Nanobody substitutions against a DUF7507 domain from Microseira wollei

Target, from a DUF7507 domain-containing protein: GEVISYSIVVDNNGNQTLTGVTVSDPKLGTLTGPSGDSDSDSQLDVNETWTYTGSYTVTQADIDAGGNILNTATADSTQTPSESASTSVPVEQKPDL

Starting nanobody: DVQLVESGGGLVQAGGSLRLSCAASGFTFRKYMMYWGRQAPGKGREWVSGISSKGYALAYASSVKGRFTISRDNAKNTLYLQMNNLKPEDTALYYCVKPDAPEDEYDPDYYGEDYWGQGTQVTVSS

The predicted pose of the binder on its target:
Amino acid sequence: GEVISYSIVVDNNGNQTLTGVTVSDPKLGTLTGPSGDSDSDSQLDVNETWTYTGSYTVTQADIDAGGNILNTATADSTQTPSESASTSVPVEQKPDL
Amino acid sequence: DVQLVESGGGLVQAGGSLRLSCAASGFTFRKYMMYWGRQAPGKGREWVSGISSKGYALAYASSVKGRFTISRDNAKNTLYLQMNNLKPEDTALYYCVKPDAPEDEYDPDYYGEDYWGQGTQVTVSS
């Protein structure tokens, strides 16, 4: 299957440091990251940006369904309600004789 | 009426860079996830890269990951594609694409039409 590479960006555009930052993505499972923070600073500072990455391999079920692949990531912190972001990928079908 | 107007294409040598822009109007741009597609001569349409409505989730085809960067400016209603380290295989007509529904109303089993712009030609010489 084709591989789709995803990046999820979490910005602190508010006025207070965020703690307990989590990013989940049920379709991708465990994400790599964050990058953009040192290992000794588990706080997302004001105007700091963290990036998480993951990938999805297009399955035969996705191809047979013929719809779009929708991926939704959810970011949460102690100080904020959760936020979600989505992307869709149309699936190319190539039937073989 | 929805309009998507792509620009920034051109002829470039392999290894070069181009930045595509897509000016959007006729809909509430900031509520829509967007994507870039392309079509090489004699081939079908290929999805290239997508971006969520606020720009926090990005997706790339494996063939362009690490070389292309999608971005958007919701204040200017503009979608961008920064293309680096271009290869002859990237030669195609590049289209800005709008899904039929806003991100928070999108149905992945959707059977309606995405709206495709007119396209901007990118030609990469060896």

Numbering runs sequentially along each chain and follows no antibody scheme. All structures were computed, and each change in binding is a structure prediction model's judgment of the interface, with nothing measured.

The site was a set of target strands. The nanobody's CDR2 and adjoining framework ran alongside one of them, with binder Y56, L58, Y60 and S62 making backbone hydrogen bonds to target V9, S7, S5 and V3. Binder W47 covered target I4, V89 and P90, and binder K54 formed a salt bridge with target E83. CDR1 and CDR3 lay over target L70 and the strand around S86 and S88.

1. The first candidate was K54->R + A59->S + Y106->T. In CDR2, K54 had paired with target E83 and A59 had rested on target Y6; in CDR3, Y106 had hydrogen-bonded to target N68 and covered L70 and S88. The set was predicted to impair binding. The model could not place this nanobody reliably, so no new contacts could be read, though threonine would cover much less surface than tyrosine.

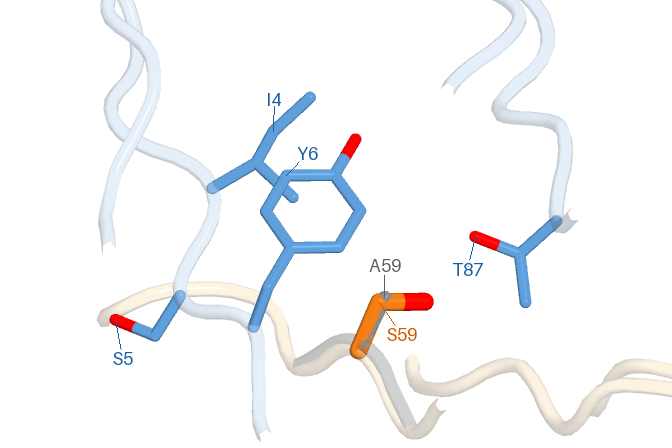
Binder A59->S near target I4, S5, Y6 and T87, with the old side chain gray, the new one orange and target residues blue. The close-ups each come from a single predicted structure, whose polar contacts are dashed; some don't hold up in repeat predictions, and the text doesn't count them.

2. L58->S + A59->I + E103->T changed the CDR2 residues lying against target S7 and Y6, and a CDR3 glutamate that hydrogen-bonded to the backbone of target S86. Predicted binding was severely impaired. The pose was uncertain, but isoleucine may have crowded the paired strands, or threonine may have been too short to reach S86.

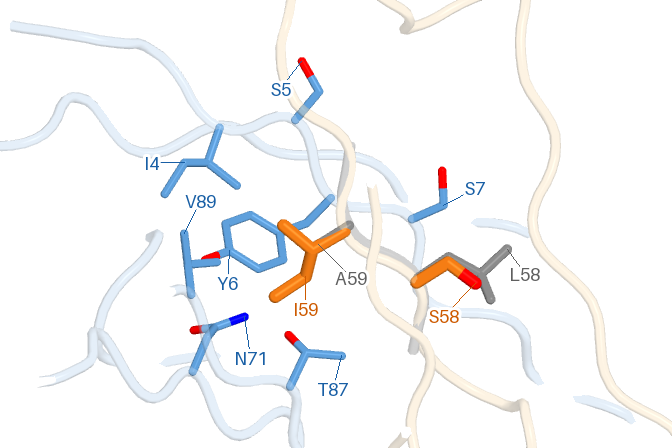
Binder A59->I and L58->S, overlaid on the earlier pose, near target S5, Y6, S7 and T87.

3. Next came S52->T + A59->H + Y106->H. CDR2's S52 had sat against target A85 and S86, A59 against target Y6, and Y106 over target N68, L70 and S88. The model predicted a large impairment and gave no dependable pose. Both CDR2 substitutions added bulk where there may have been little room.

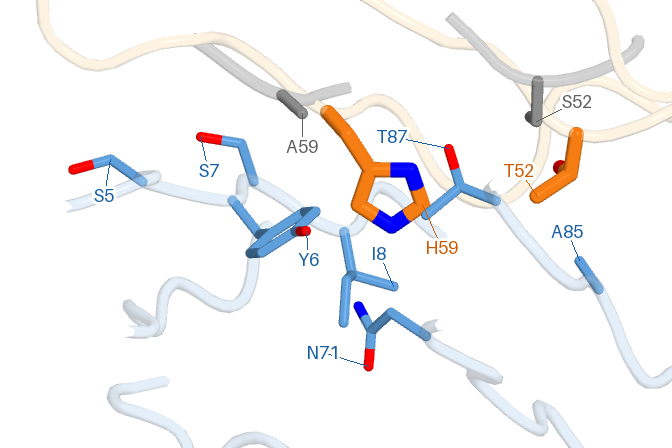
Binder A59->H and S52->T beside target Y6, S7, A85 and T87.

4. Y56->V + L58->E + P108->R replaced the CDR2 residues paired with target V9 and S7, and a CDR3 proline touching target L70. Binding was predicted to be impaired. With no trustworthy pose, the cause stayed open, since backbone hydrogen bonds do not in themselves require a particular side chain.

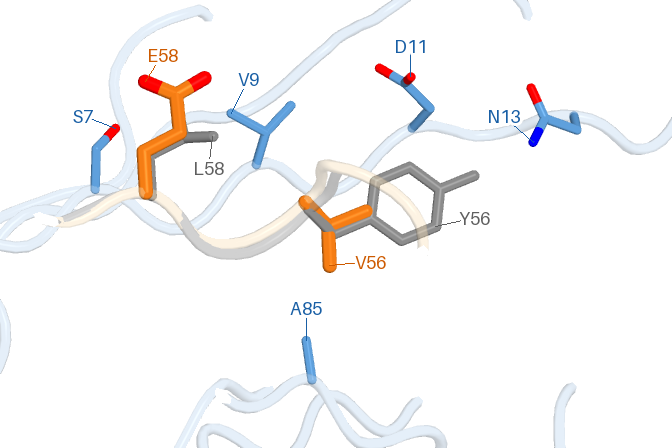
Binder Y56->V and L58->E along target S7, V9 and D11.

5. In M33->F + S52->D + A59->I, the CDR1 methionine had touched target L70, T87 and S88, while S52 and A59 had met target A85, S86 and Y6. This was predicted to impair binding badly, and the docking was unresolved. A rigid ring, a partly buried charge or a branched side chain could each have disturbed the fit.

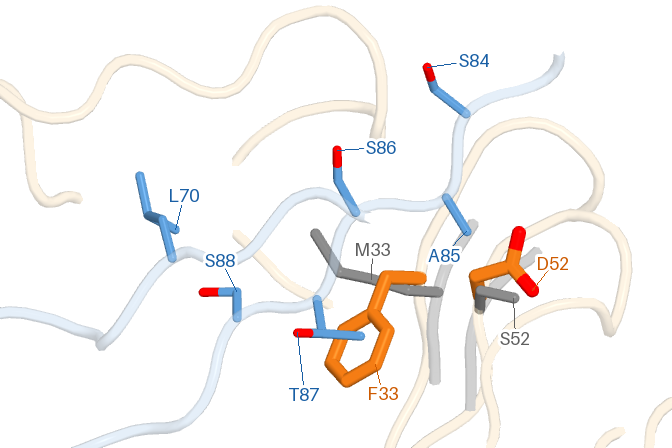
Binder M33->F and S52->D facing target L70, A85, S86, T87 and S88.

6. Y35->F + G50->M + Y106->S involved a CDR1 tyrosine on target P90, a CDR2 glycine grazing target T87, and the tyrosine over target N68, L70 and S88. A steep drop in predicted binding followed, without a credible pose. Methionine may not have fitted in the glycine's space, and serine offered little to cover L70.

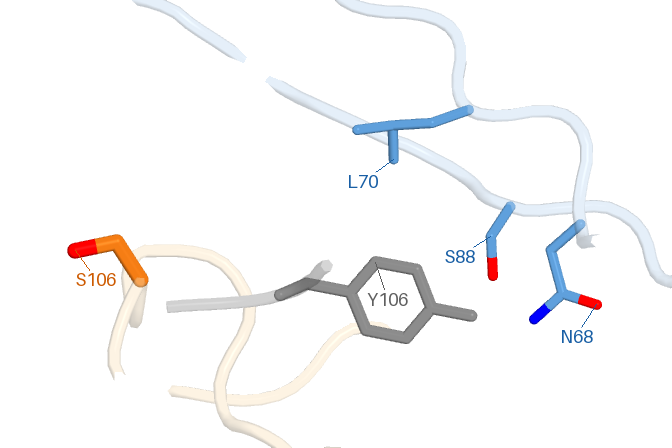
Binder Y106->S, superposed on the earlier pose, near target N68, L70 and S88.

7. L58->F + A59->W + E103->I altered the residues contacting target S7, Y6 and S86, respectively. The prediction was for greatly impaired binding. No pose could be trusted, but tryptophan was a big step up from alanine, and isoleucine could not supply the glutamate's hydrogen bond.

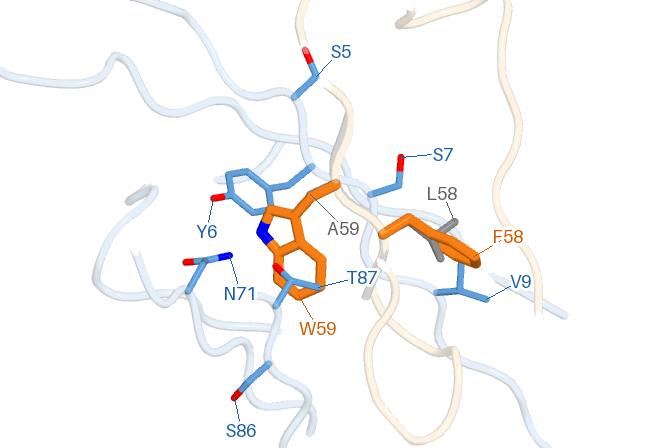
Binder A59->W and L58->F, laid onto the earlier pose, beside target S5, Y6, S7 and T87.

8. I51->L + E103->D + Y106->W kept each side chain's general character. CDR2's I51 had only brushed target T87, E103 had bonded to target S86, and Y106 had met target N68, L70 and S88. Together they were predicted to impair binding. The placement was again doubtful; aspartate's shorter reach was one possible cause.

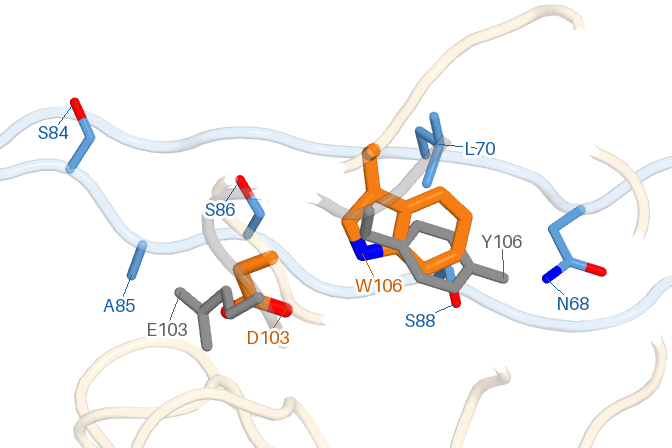
Binder Y106->W and E103->D near target N68, L70, S86 and S88.

9. E103->P + P108->A + Y110->F lay wholly in CDR3. E103 had engaged target S86, P108 had touched target L70, and Y110 had no lasting contact. Predicted binding was heavily impaired, with no settled pose. Moving a proline could have reshaped the loop, besides removing the bond to S86. The starting nanobody remained the best design so far.

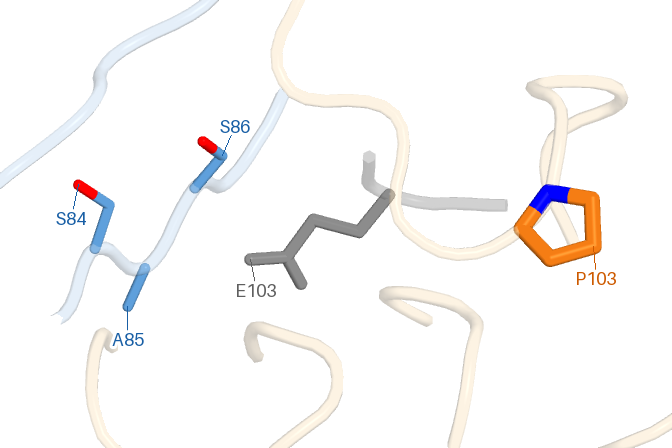
Binder E103->P, set onto the earlier pose, next to target S84, A85 and S86.

10. Y56->R + Y111->L changed the CDR2 tyrosine whose backbone paired with target V9, and a CDR3 tyrosine with no consistent contact. The pair was predicted to improve binding. R56 kept the backbone bond and added a salt bridge to target D11, while L111 skimmed target G67 and N68. The charge pair was the likelier contributor, though it was not tested alone. Both substitutions were carried forward.

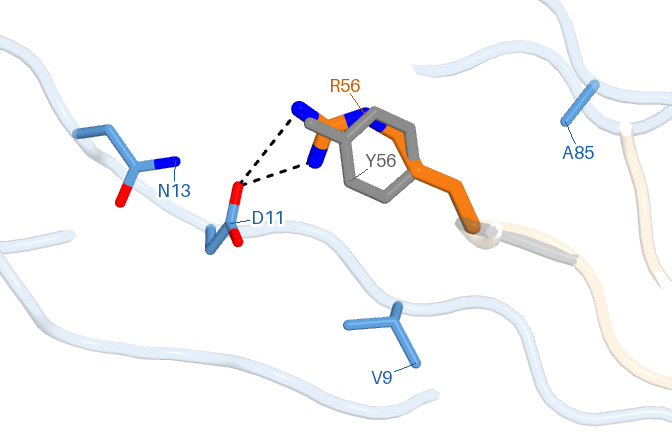
Binder Y56->R beside target V9, D11, N13 and A85.

11. L58->E + P108->I + L111->F replaced residues touching target S7, L70 and, faintly, G67 and N68. Predicted binding was essentially unchanged. E58 kept the backbone bond to S7 without the side-chain packing, I108 and F111 made no persistent contact, and binder A57 lost touch with target A85. Those lost contacts apparently mattered little, and the candidate was not kept.

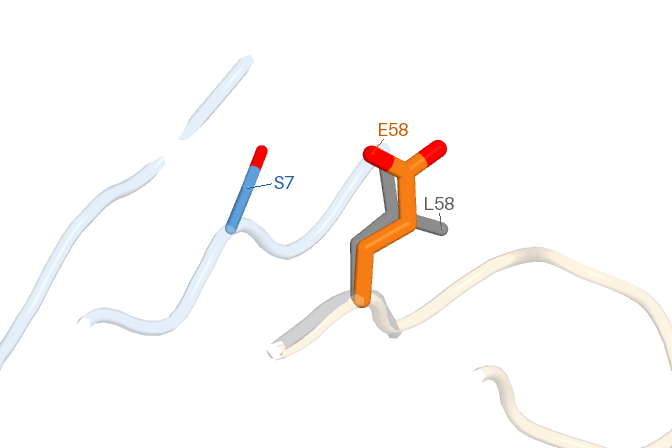
Binder L58->E next to target S7.

12. With Y35->I + R56->S, the outgoing tyrosine had rested on target P90, and the arginine had bonded to target V9 and D11. The model predicted impaired binding. I35 still reached P90 and S56 still paired with the V9 backbone, but the salt bridge was gone, which was the most evident explanation.

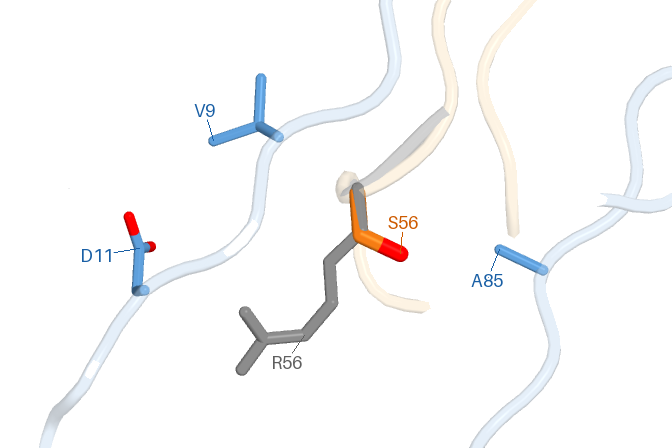
Binder R56->S near target V9, D11 and A85.

13. A57->M + Y106->L + P108->E spanned CDR2 and CDR3. A57 had touched target A85, Y106 had covered target L70 and hydrogen-bonded to N68 and S88, and P108 had leaned on L70. This was predicted to improve binding greatly. M57 reached between strands to target Y6, N71, T72, A73, A85, S86 and T87. L106 and E108 both contacted L70, and E108 formed a salt bridge with target K27. Filling that hollow and adding a charge pair probably outweighed the lost tyrosine bonds and the packing lost by binder S52 on S86 and binder L58 on S7. All three substitutions joined the best design so far.

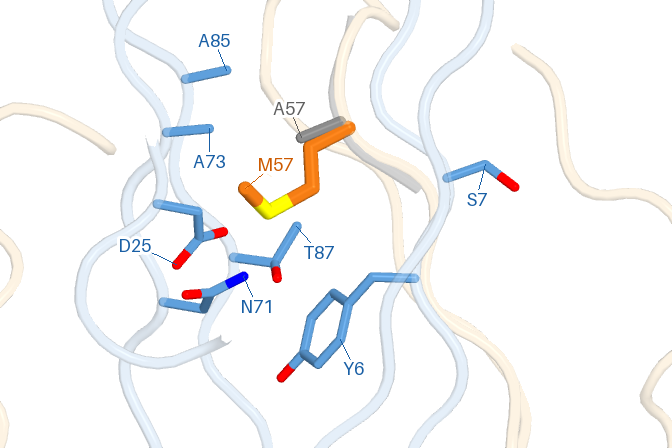
Binder A57->M among target Y6, N71, A73, A85 and T87.

14. Y35->V + R56->Y + M57->H changed the residues on target P90, at target V9 and D11, and in the hollow. A large impairment of binding was predicted. V35 left P90 and only grazed target S88, and Y56 lay against V9 with no salt bridge. H57 stayed in the hollow, hydrogen-bonding to target N71 and the A85 backbone. Binder W47 gained a hydrogen bond to target E2, and binder L58 again touched S7. The losses at P90 and D11 may have dominated, so histidine could not be singled out.

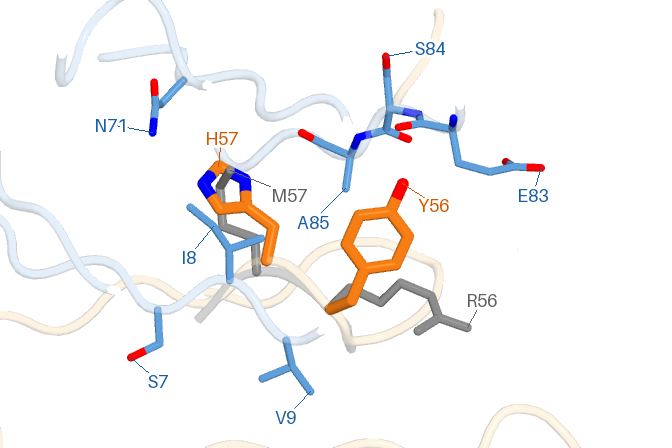
Binder M57->H and R56->Y near target I8, V9, N71 and A85.

15. M57->L + L106->Y + L111->Y replaced the methionine in the hollow, the leucine on target L70, and the leucine brushing target G66 and G67. Predicted binding was sharply impaired, and the model no longer placed the nanobody with confidence. Both tyrosines had been present in the starting design, which cast suspicion on branched leucine fitting the hollow poorly, though they might also have suited the altered CDR3 less well.

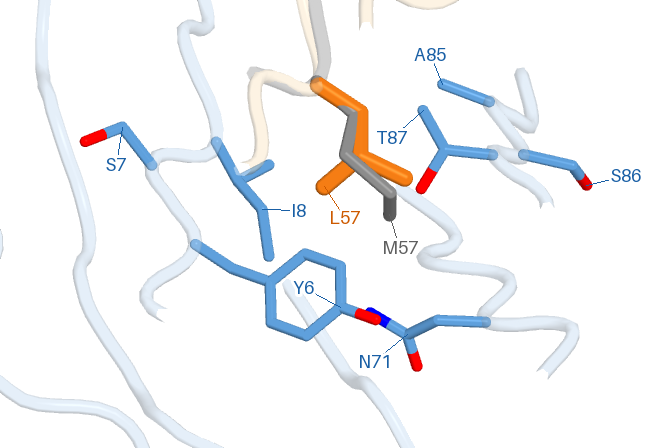
Binder M57->L, overlaid on the earlier pose, among target Y6, I8, N71, A85 and T87.

16. R56->K + M57->N changed the partner of target V9 and D11, and the residue filling the hollow. Binding was predicted to stay about level. K56 kept the backbone bond and salt bridge and also lay against V9. N57 touched target I8, A85 and T87 and hydrogen-bonded to the N71 and A85 backbones. Binder L58 regained its packing with S7, and binder E108 bonded to the L70 backbone. Polar bonds seemingly made up for reduced packing, but the candidate was not adopted.

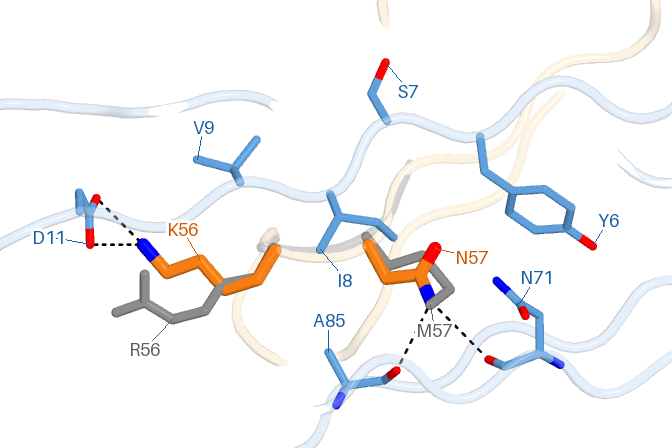
Binder M57->N and R56->K near target I8, V9, D11, N71 and A85.

17. Y35->L + D107->E + Y110->H changed the tyrosine on target P90 and CDR3 residues lightly touching target L70 and N68. The prediction showed little change in binding. L35 shifted to target V89, E107 still skimmed L70, and H110 had no stable contact. Binder L58 touched S7 again, while binder K54 lost its salt bridge with target E83, suggesting that this pair was dispensable or compensated for. The candidate was not kept.

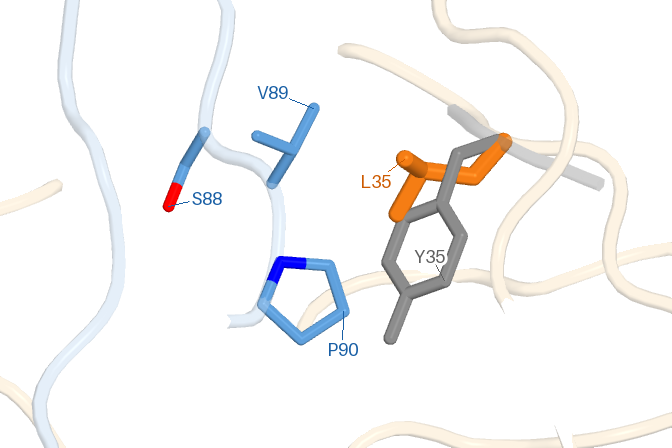
Binder Y35->L beside target S88, V89 and P90.

The overall best was candidate 13, carrying Y56->R + A57->M + Y106->L + P108->E + Y111->L. It had a confidently modelled interface and was predicted to bind far better than the start.

Final nanobody: DVQLVESGGGLVQAGGSLRLSCAASGFTFRKYMMYWGRQAPGKGREWVSGISSKGRMLAYASSVKGRFTISRDNAKNTLYLQMNNLKPEDTALYYCVKPDAPEDELDEDYLGEDYWGQGTQVTVSS

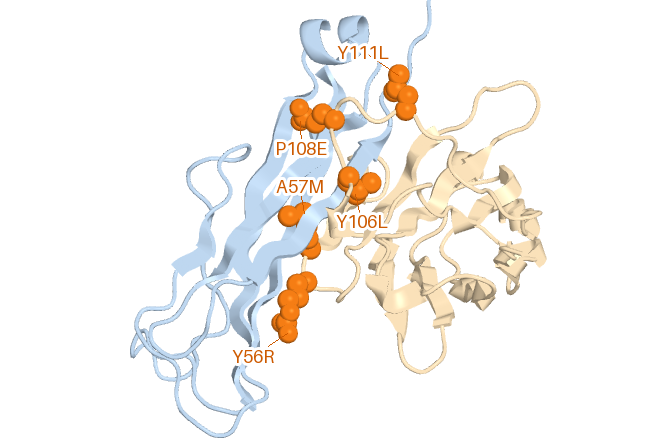
The final complex, with the target pale blue, the binder pale orange and the side chains that differ from the start as orange spheres.

For this target, the predictions favor a binder that pairs its backbone with target V3, S5, S7 and V9 and keeps binder W47 over target I4, V89 and P90. Binder position 56 is best positive, arginine or lysine, to meet target D11. Position 57 suits a side chain that fits the hollow near target N71, A85 and T87, either flexible methionine or hydrogen-bonding asparagine. In CDR3, the favored combination is L106 on target L70 with E108 reaching target K27. Position 35 seems to need a sizeable side chain, tyrosine or leucine, against target V89 or P90.

The predictions argue against giving up the D11 salt bridge, and against replacing binder A59 beside target Y6 or binder E103 at target S86. Candidates with leucine or histidine at 57, or valine or isoleucine at 35, also fared poorly. Every substitution came with others, so these cautions are inferences from combinations.